# Shaping a nanobody against YopX

The target is the YopX protein from Flavobacteriia: MMIDQKNKYRLRLNSRIIGYAEETEDGLLFKGREPLWWMRGKPNYSQIDKFVGIQDKFHRDIYENDLVNYRLNAASQMRKGIILLDEKEKSFGILDLESKHFTHLFLGEICLFNSEKMEIYSHLFNHPELENKFNKL

The starting nanobody, numbered sequentially rather than by an antibody scheme, is: QVQLVESGGGLVQAGDSLRLSCAASGRTSLILVMGWFRQAPGKERERVASILWAGSGTDYADSVKGRFTISRDNAKRTLYLQMNTLKPEDTAVYYCAALYLGLKDYWGQGTQVTVSS

Folding the sequences together gives this model.
Amino acid sequence: MMIDQKNKYRLRLNSRIIGYAEETEDGLLFKGREPLWWMRGKPNYSQIDKFVGIQDKFHRDIYENDLVNYRLNAASQMRKGIILLDEKEKSFGILDLESKHFTHLFLGEICLFNSEKMEIYSHLFNHPELENKFNKL
Amino acid sequence: QVQLVESGGGLVQAGDSLRLSCAASGRTSLILVMGWFRQAPGKERERVASILWAGSGTDYADSVKGRFTISRDNAKRTLYLQMNTLKPEDTAVYYCAALYLGLKDYWGQGTQVTVSS
């Protein structure tokens, strides 16, 4: 199983995605519509979502605060969850919207999910009531 | 987590050129934007020019467009400001600044530029 270890970030102002940044040895490589981020020391973004190291079944990078359809194995029914950071373990996982169980994406460096088991369908920051209900982990 | 050190300031006559340098050290891989700011006595600090630290993108204050050029050398982790056709009103302390991931910014100590008539 291949783990993408690039440090990548989604930069946003509340629900508006400003752009994406990738850490390189030369600096953060930014791709977005607002190339001038800095006027009088105030940046154009206020939230950062971190790339979790895996892609979904359509080869889209999965970020913190993504809403995903997922399954634990090929025989399981698809479920819905939120990609969140476990602050204690410093490890990303899926908080199931129905059962409320938290399943880590990685055991050490081993990814427990392949891309075929996951599909991004939305973002938590587009769902304020969900955000209020599940913001605590 | 980043240190910035400016150099290249000095006393020059109107019409002269100067090149400012800013050496960056520390974890520069998390810098999004670098810029030059200046502050004349009794005035507010103002942005002079800014540059995306990786990729392409620059911006200039109207007062310096066509005369100043911001550039970078990422291998040397150095920011530059080429100042041509200097005027007495360009007299100020010039600061190098970096906008870091996580909304933190870092500032150098400043270098004095004085333009006499």
């Amino acid at each position: 199983m291949m783990i993408d270890q690039k440090n990548k970030y989604r930069l946003r102002l509340n629900s508006r995605i400003i752009g994406y940044a990738e850490e390189t040895e030369d600096g953060l490589l930014f791709k977005g519509r607002e190339p001038l981020w800095w006027m009088r020391g105030k940046p154009n973004y206020s939230q950062i979502d971190k790339f979790v190291g895996i892609q979904d079944k359509f080869h889209r990078d999965i970020y913190e605060n993504d809403l995903v359809n997922y399954r634990l194995n090929a025989a399981s029914q698809m479920r819905k969850g939120i990609i969140l950071l476990d602050e204690k373990e410093k490890s990303f996982g899926i908080l199931d919207l129905e059962s409320k169980h938290f399943t880590h994406l990685f055991l050490g460096e081993i990814c427990l999910f392949n891309s075929e088991k996951m599909e991004i369908y939305s973002h938590l920051f587009n769902h304020p009531e969900l955000e209020n209900k599940f913001n605590k982990l | 987590q980043v240190q910035l050190v400016e150099s290249g300031g000095g006393l020059v006559q109107a019409g002269d050129s100067l090149r400012l340098s800013c050496a960056a050290s520390g974890r520069t891989s998390l810098i999004l934007v670098m810029g030059w700011f200046r502050q004349a006595p009794g005035k507010e600090r103002e942005r002079v020019a800014s540059i995306l630290w990786a990729g392409s993108g620059t911006d200039y204050a109207d007062s310096v467009k066509g005369r100043f050029t911001i550039s970078r050398d990422n291998a040397k982790r150095t920011l530059y400001l080429q100042m041509n056709t200097l005027k007495p009103e360009d007299t100020a302390v010039y600061y190098c600044a970096a906008l870091y991931l996580g909304l933190k910014d870092y500032w150098g100590q400043g270098t004095q530029v004085t333009v006499s008539s």

All structures and binding effects here are computed, and would need confirming by experiment.

## CDR3 and the edge of CDR2

The first candidate, Leu101→Glu, is predicted to bind far more weakly than the starting design, our first incumbent. The binder's Leu101 rests against the target's Tyr9, Leu28 and Ile48, whereas the glutamate variant finds no reliable pose. Burying a charge among these hydrophobic side chains is probably too costly.

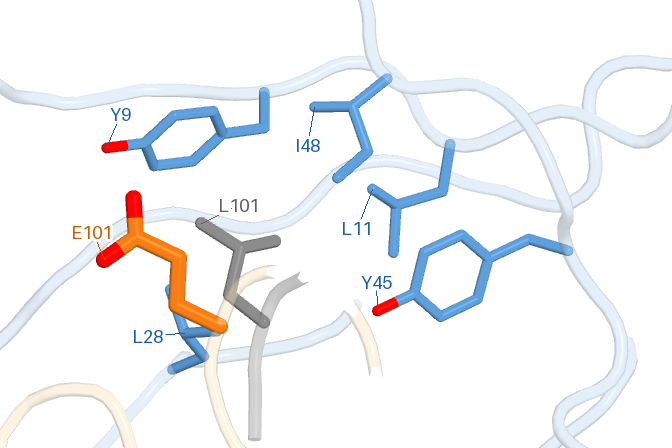
Leu101→Glu laid onto the incumbent's pose, with the old side chain gray, the new one orange, and target residues including Tyr9, Leu28 and Ile48 blue. Here and below, any dashes link polar atoms that lie close in one sampled model; the text goes by what most predictions agree on, which may be fewer bonds.

As a result of Asp59→Asn in CDR2, much predicted affinity is lost. Removing this charge leaves the binder's placement uncertain, yet Asp59 has no consistent target partner, so the contacts do not explain the loss.

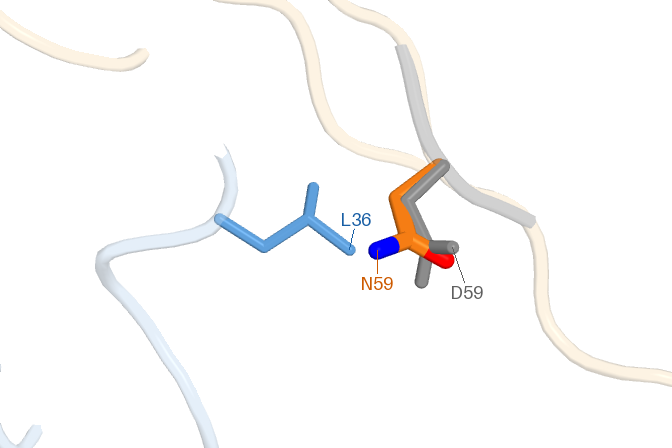
Asp59→Asn laid onto the incumbent's pose, near target Leu36.

## CDR1 and CDR2 around the target's Leu28 strand

Ile31→Pro with Leu32→Gly, versus the incumbent: far weaker in the prediction. Binder Ile31 makes a backbone hydrogen bond with target Leu28, and binder Leu32 leans on the same residue. The variant has no dependable pose. Proline lacks a backbone NH and glycine has no side chain to pack, so either could be responsible.

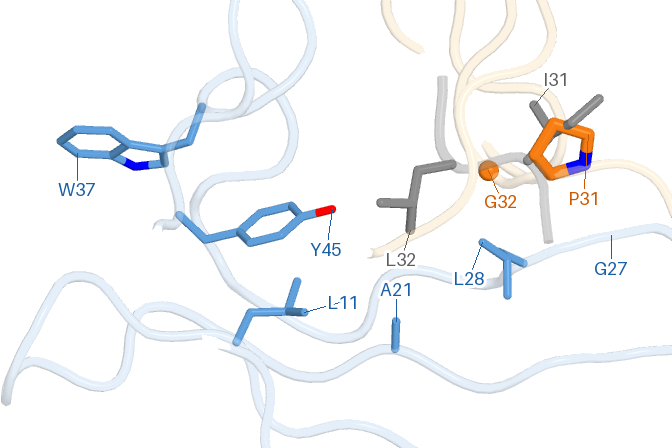
Ile31→Pro and Leu32→Gly, with target Leu11, Ala21 and Leu28.

What Leu30→Ala does, basically, is leave predicted binding as it was. The binder's leucine lies against target Glu23 and Leu28, while alanine only grazes Leu28. Binder Gly102 loses its hydrogen bond to target Tyr45, but new packing elsewhere, against target Leu11, Leu36 and Trp37, may compensate. The incumbent stays.

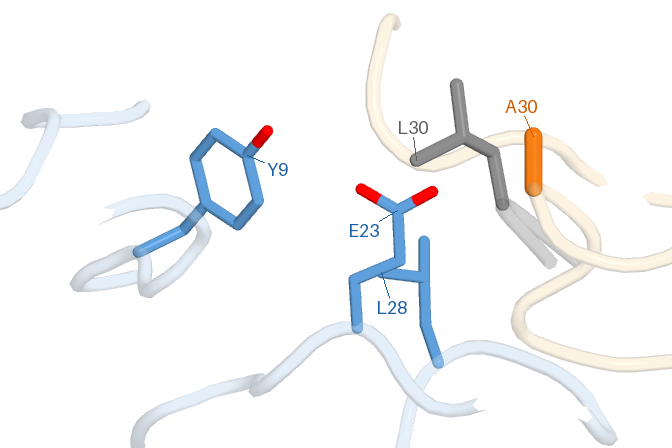
Leu30→Ala beside target Tyr9, Glu23 and Leu28.

The variant carrying Leu32→Phe and Gly55→Asp is a stronger predicted binder than the incumbent. Where binder Leu32 meets only target Leu28, phenylalanine also reaches Leu11, Ala21, Phe30 and Tyr45, apparently filling a hydrophobic hollow. In CDR2, Asp55 settles against target Leu29, which glycine hardly reaches. Either substitution may contribute, and both are carried forward.

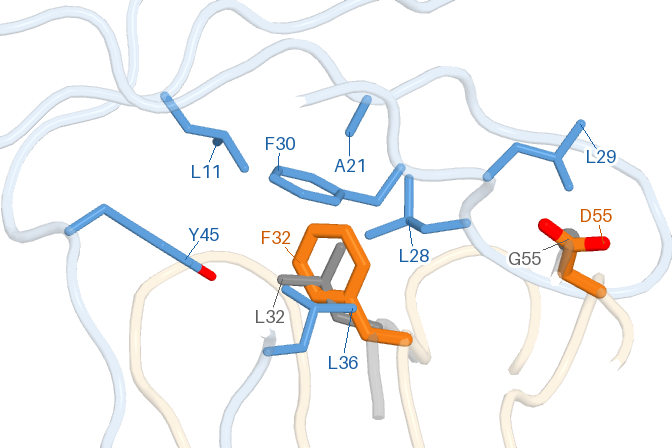
Leu32→Phe and Gly55→Asp, with target Ala21, Leu28, Leu29 and Phe30.

With Ile51→Trp in CDR2, predicted affinity is lost. Isoleucine brushes target Met39, and tryptophan finds no steady partner. Nearby, binder Leu52 loses contact with target Met39, and binder Trp53 and Ala54 with target Asp26. The bulky ring may disturb the loop.

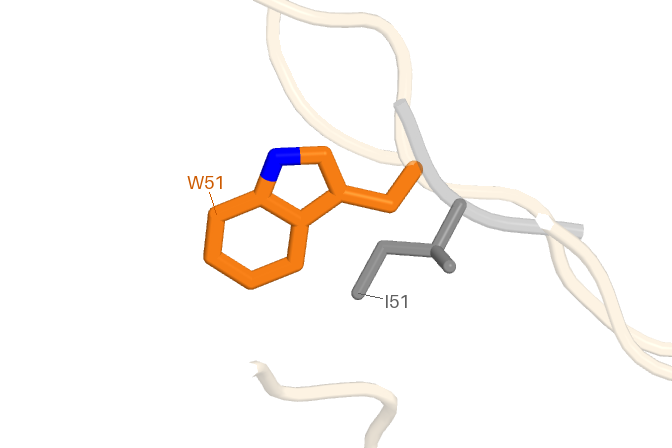
Ile51→Trp, with no target residue close enough to be drawn.

## The region around the target's Lys42 and Tyr45

Phe32→Ser with Leu99→Glu, versus the incumbent: much weaker, as modelled. No convincing pose emerges. Serine gives up the ring's broad hydrophobic contact, while glutamate adds a charge in CDR3 where leucine only skims target Trp38. Losing the ring is a plausible cause, but the effects cannot be separated.

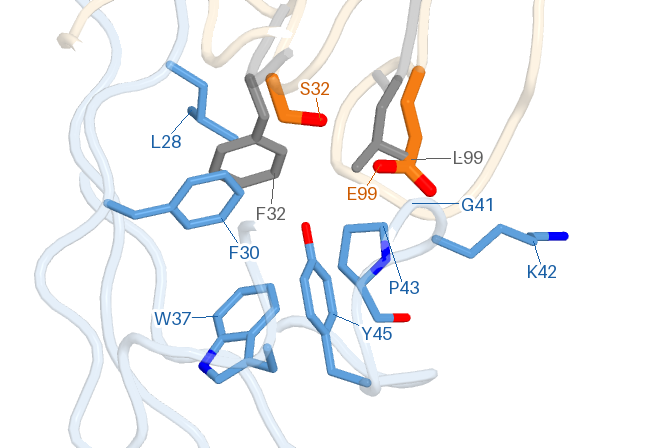
Phe32→Ser and Leu99→Glu, with target Leu28, Phe30, Lys42 and Tyr45.

What Leu103→Asn does is boost predicted binding. In CDR3, leucine simply rests on target Tyr45. Asparagine packs against the target's Lys42, Pro43 and Tyr45, hydrogen-bonds to the backbone of Pro43 and Tyr45, and bonds through its own backbone to Lys42 and Tyr45. This stretch seems to offer polar backbone groups that an amide can use and a leucine side chain cannot. Asn103 joins the incumbent.

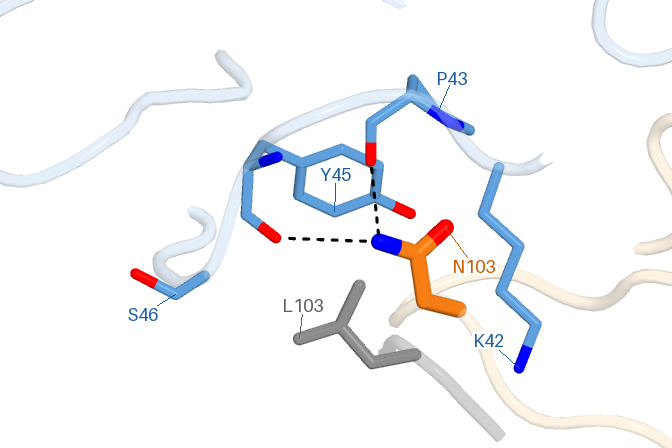
Leu103→Asn beside target Lys42, Pro43 and Tyr45.

## The target's Trp38 and the turn after Glu23

The Val33→Ile variant is about equal to the incumbent in computed binding. This CDR1 residue keeps its contact with target Trp38 and now reaches Leu36 too. An added contact need not bring a gain, and valine stays.

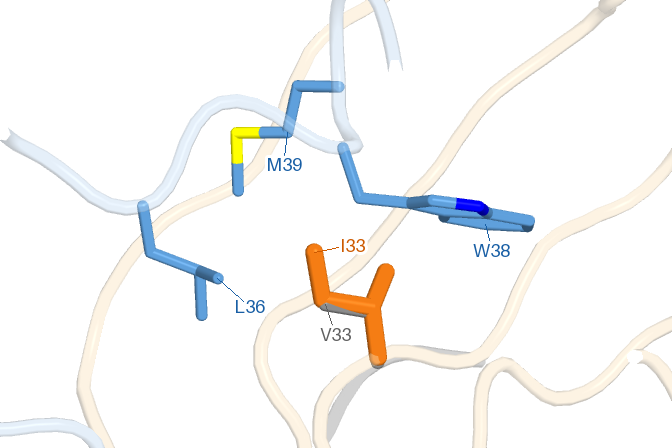
Val33→Ile near target Leu36, Trp38 and Met39.

As a result of Ser29→Arg and Trp53→Lys, predicted affinity is neither clearly gained nor lost. Binder Arg29 reaches target Glu25 but gives up serine's hydrogen bond to target Glu23, which also loses its salt bridge with binder Arg27. Binder Lys53 keeps the bond to the backbone of target Asp26 and adds contact with Gly27. These changes appear to cancel, and neither substitution is kept.

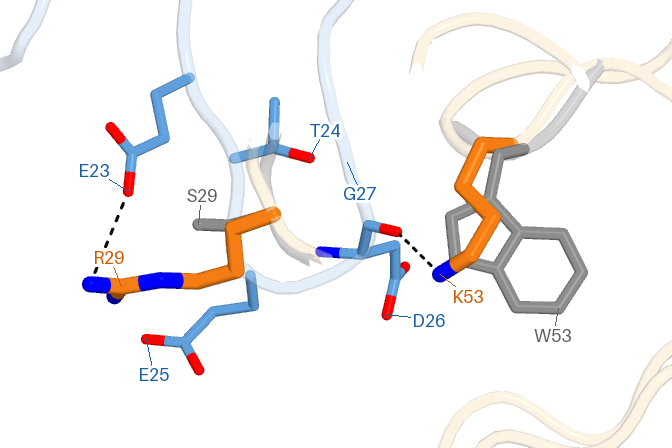
Ser29→Arg and Trp53→Lys along target Glu23 to Gly27.

Ser29→Thr, Trp53→Thr and Leu99→Thr together, versus the incumbent: stronger in the prediction. Binder Thr29 retains the hydrogen bond to target Glu23 and, with a slightly larger side chain, also touches Glu25. Binder Thr53 loses the bond to target Asp26, while binder Thr99 lies against target Lys42 just as leucine does.

The framework's Arg72 and Arg77 now bond to the backbone of target Asp26 and Glu25, respectively. Binder Arg47 no longer sits close to target Arg40, perhaps easing repulsion, although other contacts with target Met39 and Arg40 go too. No single substitution can take the credit, and all three are carried forward.

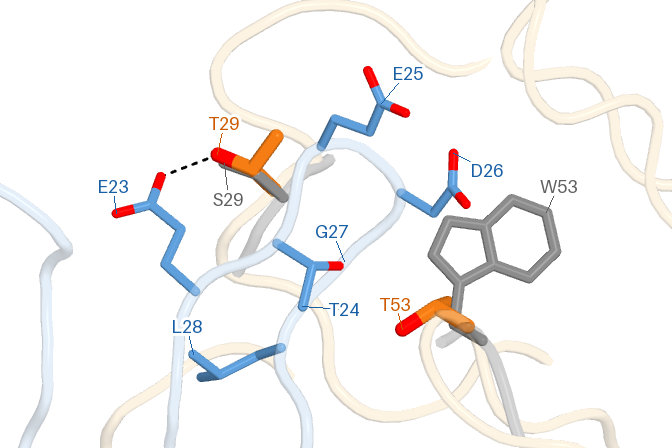
Ser29→Thr and Trp53→Thr along target Glu23 to Leu28.

## CDR3 and its neighbours

What Val33→Pro with Tyr100→Asp does is sharply reduce predicted binding. In the incumbent these residues only graze target Trp38 and Tyr45, respectively, yet the variant has no settled pose. Such light contacts explain little, though the residues may help shape their loops.

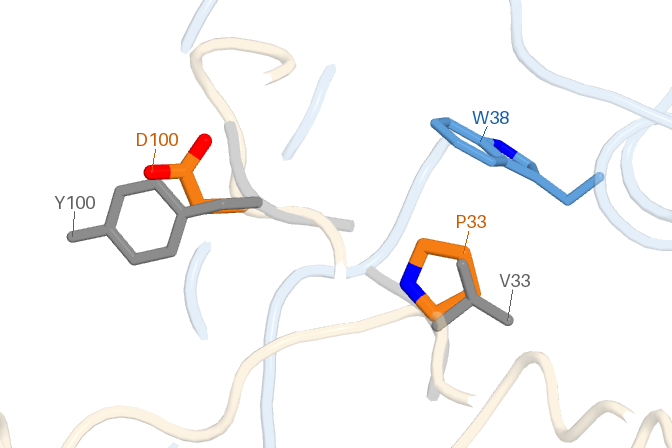
Val33→Pro and Tyr100→Asp laid onto the incumbent's pose, near target Trp38.

The Gly102→Phe variant is a weaker predicted binder than the incumbent. The ring reaches target Ile48, but glycine's backbone hydrogen bond to target Tyr45 disappears. New bonds to target Met39 and Arg40 do not rescue it. Glycine may allow a backbone shape that phenylalanine resists.

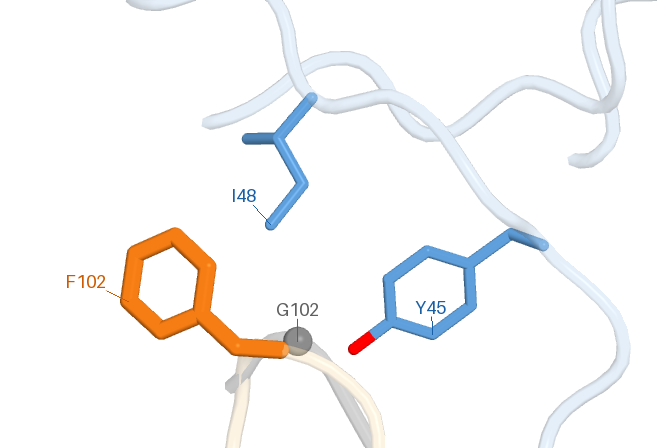
Gly102→Phe beside target Tyr45 and Ile48.

As a result of Leu101→Tyr, a great deal of predicted affinity is lost. Leucine's fit against target Tyr9, Leu28 and Ile48 gives way to an uncertain pose. Since glutamate also fails here, the site seems to want a nonpolar side chain of moderate size.

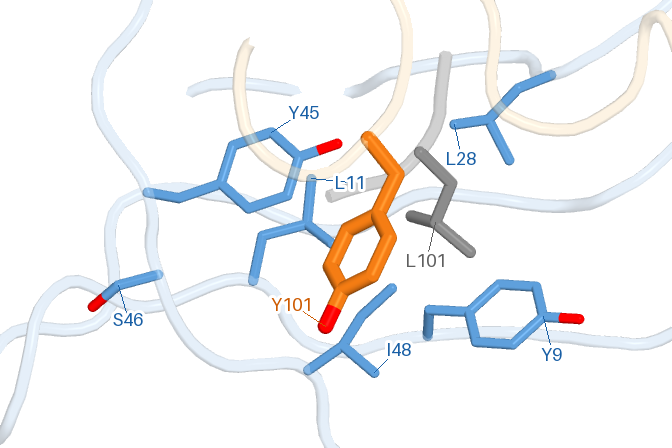
Leu101→Tyr among target Tyr9, Leu28 and Ile48.

## The hollow beside the target's Phe30

Phe32→Trp with Ala54→Gly, versus the incumbent: far weaker, as computed. Tryptophan keeps phenylalanine's contacts with target Ala21, Leu28 and Phe30, adds others, and hydrogen-bonds to target Tyr45. However, glycine loses most of alanine's packing against target Gly27, Leu28 and Leu29, and binder Arg77 and Asn103 lose hydrogen bonds. The larger ring may shift the binder, or the missing methyl may matter.

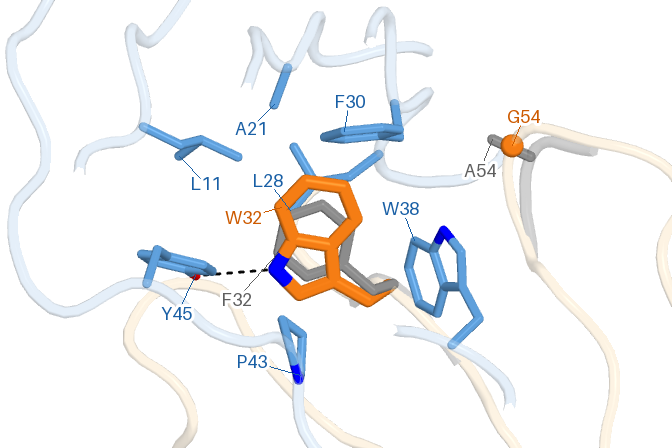
Phe32→Trp and Ala54→Gly, with target Ala21, Leu28, Phe30 and Tyr45.

What Thr29→Ser, Phe32→Leu and Asn103→Leu do together is greatly reduce predicted binding. Each restores a starting residue. On the target, serine loses Glu25, the leucine replacing phenylalanine keeps only Leu28, and the leucine replacing asparagine loses the hydrogen bonds to Pro43 and Tyr45. This supports the incumbent's three residues as a group.

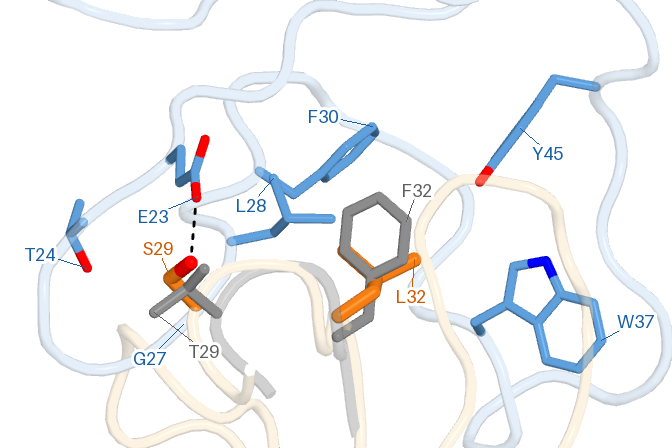
Thr29→Ser and Phe32→Leu, with target Glu23, Leu28 and Phe30.

## The whole interface

The best design carries Ser29→Thr, Leu32→Phe, Trp53→Thr, Gly55→Asp, Leu99→Thr and Leu103→Asn. It has a confidently modelled interface and is predicted to bind far better than the start.

Its sequence is: QVQLVESGGGLVQAGDSLRLSCAASGRTTLIFVMGWFRQAPGKERERVASILTADSGTDYADSVKGRFTISRDNAKRTLYLQMNTLKPEDTAVYYCAATYLGNKDYWGQGTQVTVSS

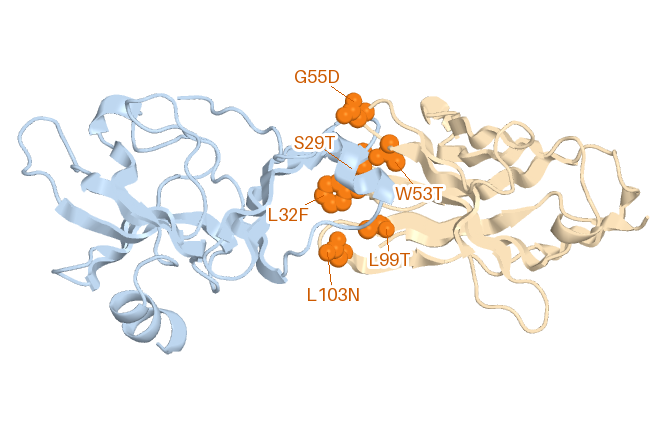
The final complex, with the target pale blue, the binder pale orange and the changed side chains as orange spheres.

In CDR1, the predictions favor backbone pairing of binder positions 29 and 31 with target Leu28, with binder Arg27 and a small hydroxyl residue at 29 facing target Glu23. Designs with phenylalanine at 32 fare best, although that position is never varied alone. In CDR3, they favor leucine at 101 for the hydrophobic patch, glycine at 102, and asparagine at 103 to bond with the target's backbone. Binder Ala54 and Asp55 rest on target Leu29, while framework arginines hold the preceding turn.

The predictions disfavor charge or a large polar ring at binder position 101, bulky rings at 51 and 102, and asparagine at 59. With less certainty, since these come in pairs of substitutions, they also disfavor proline at 31 or 33 and a tiny or oversized side chain at 32.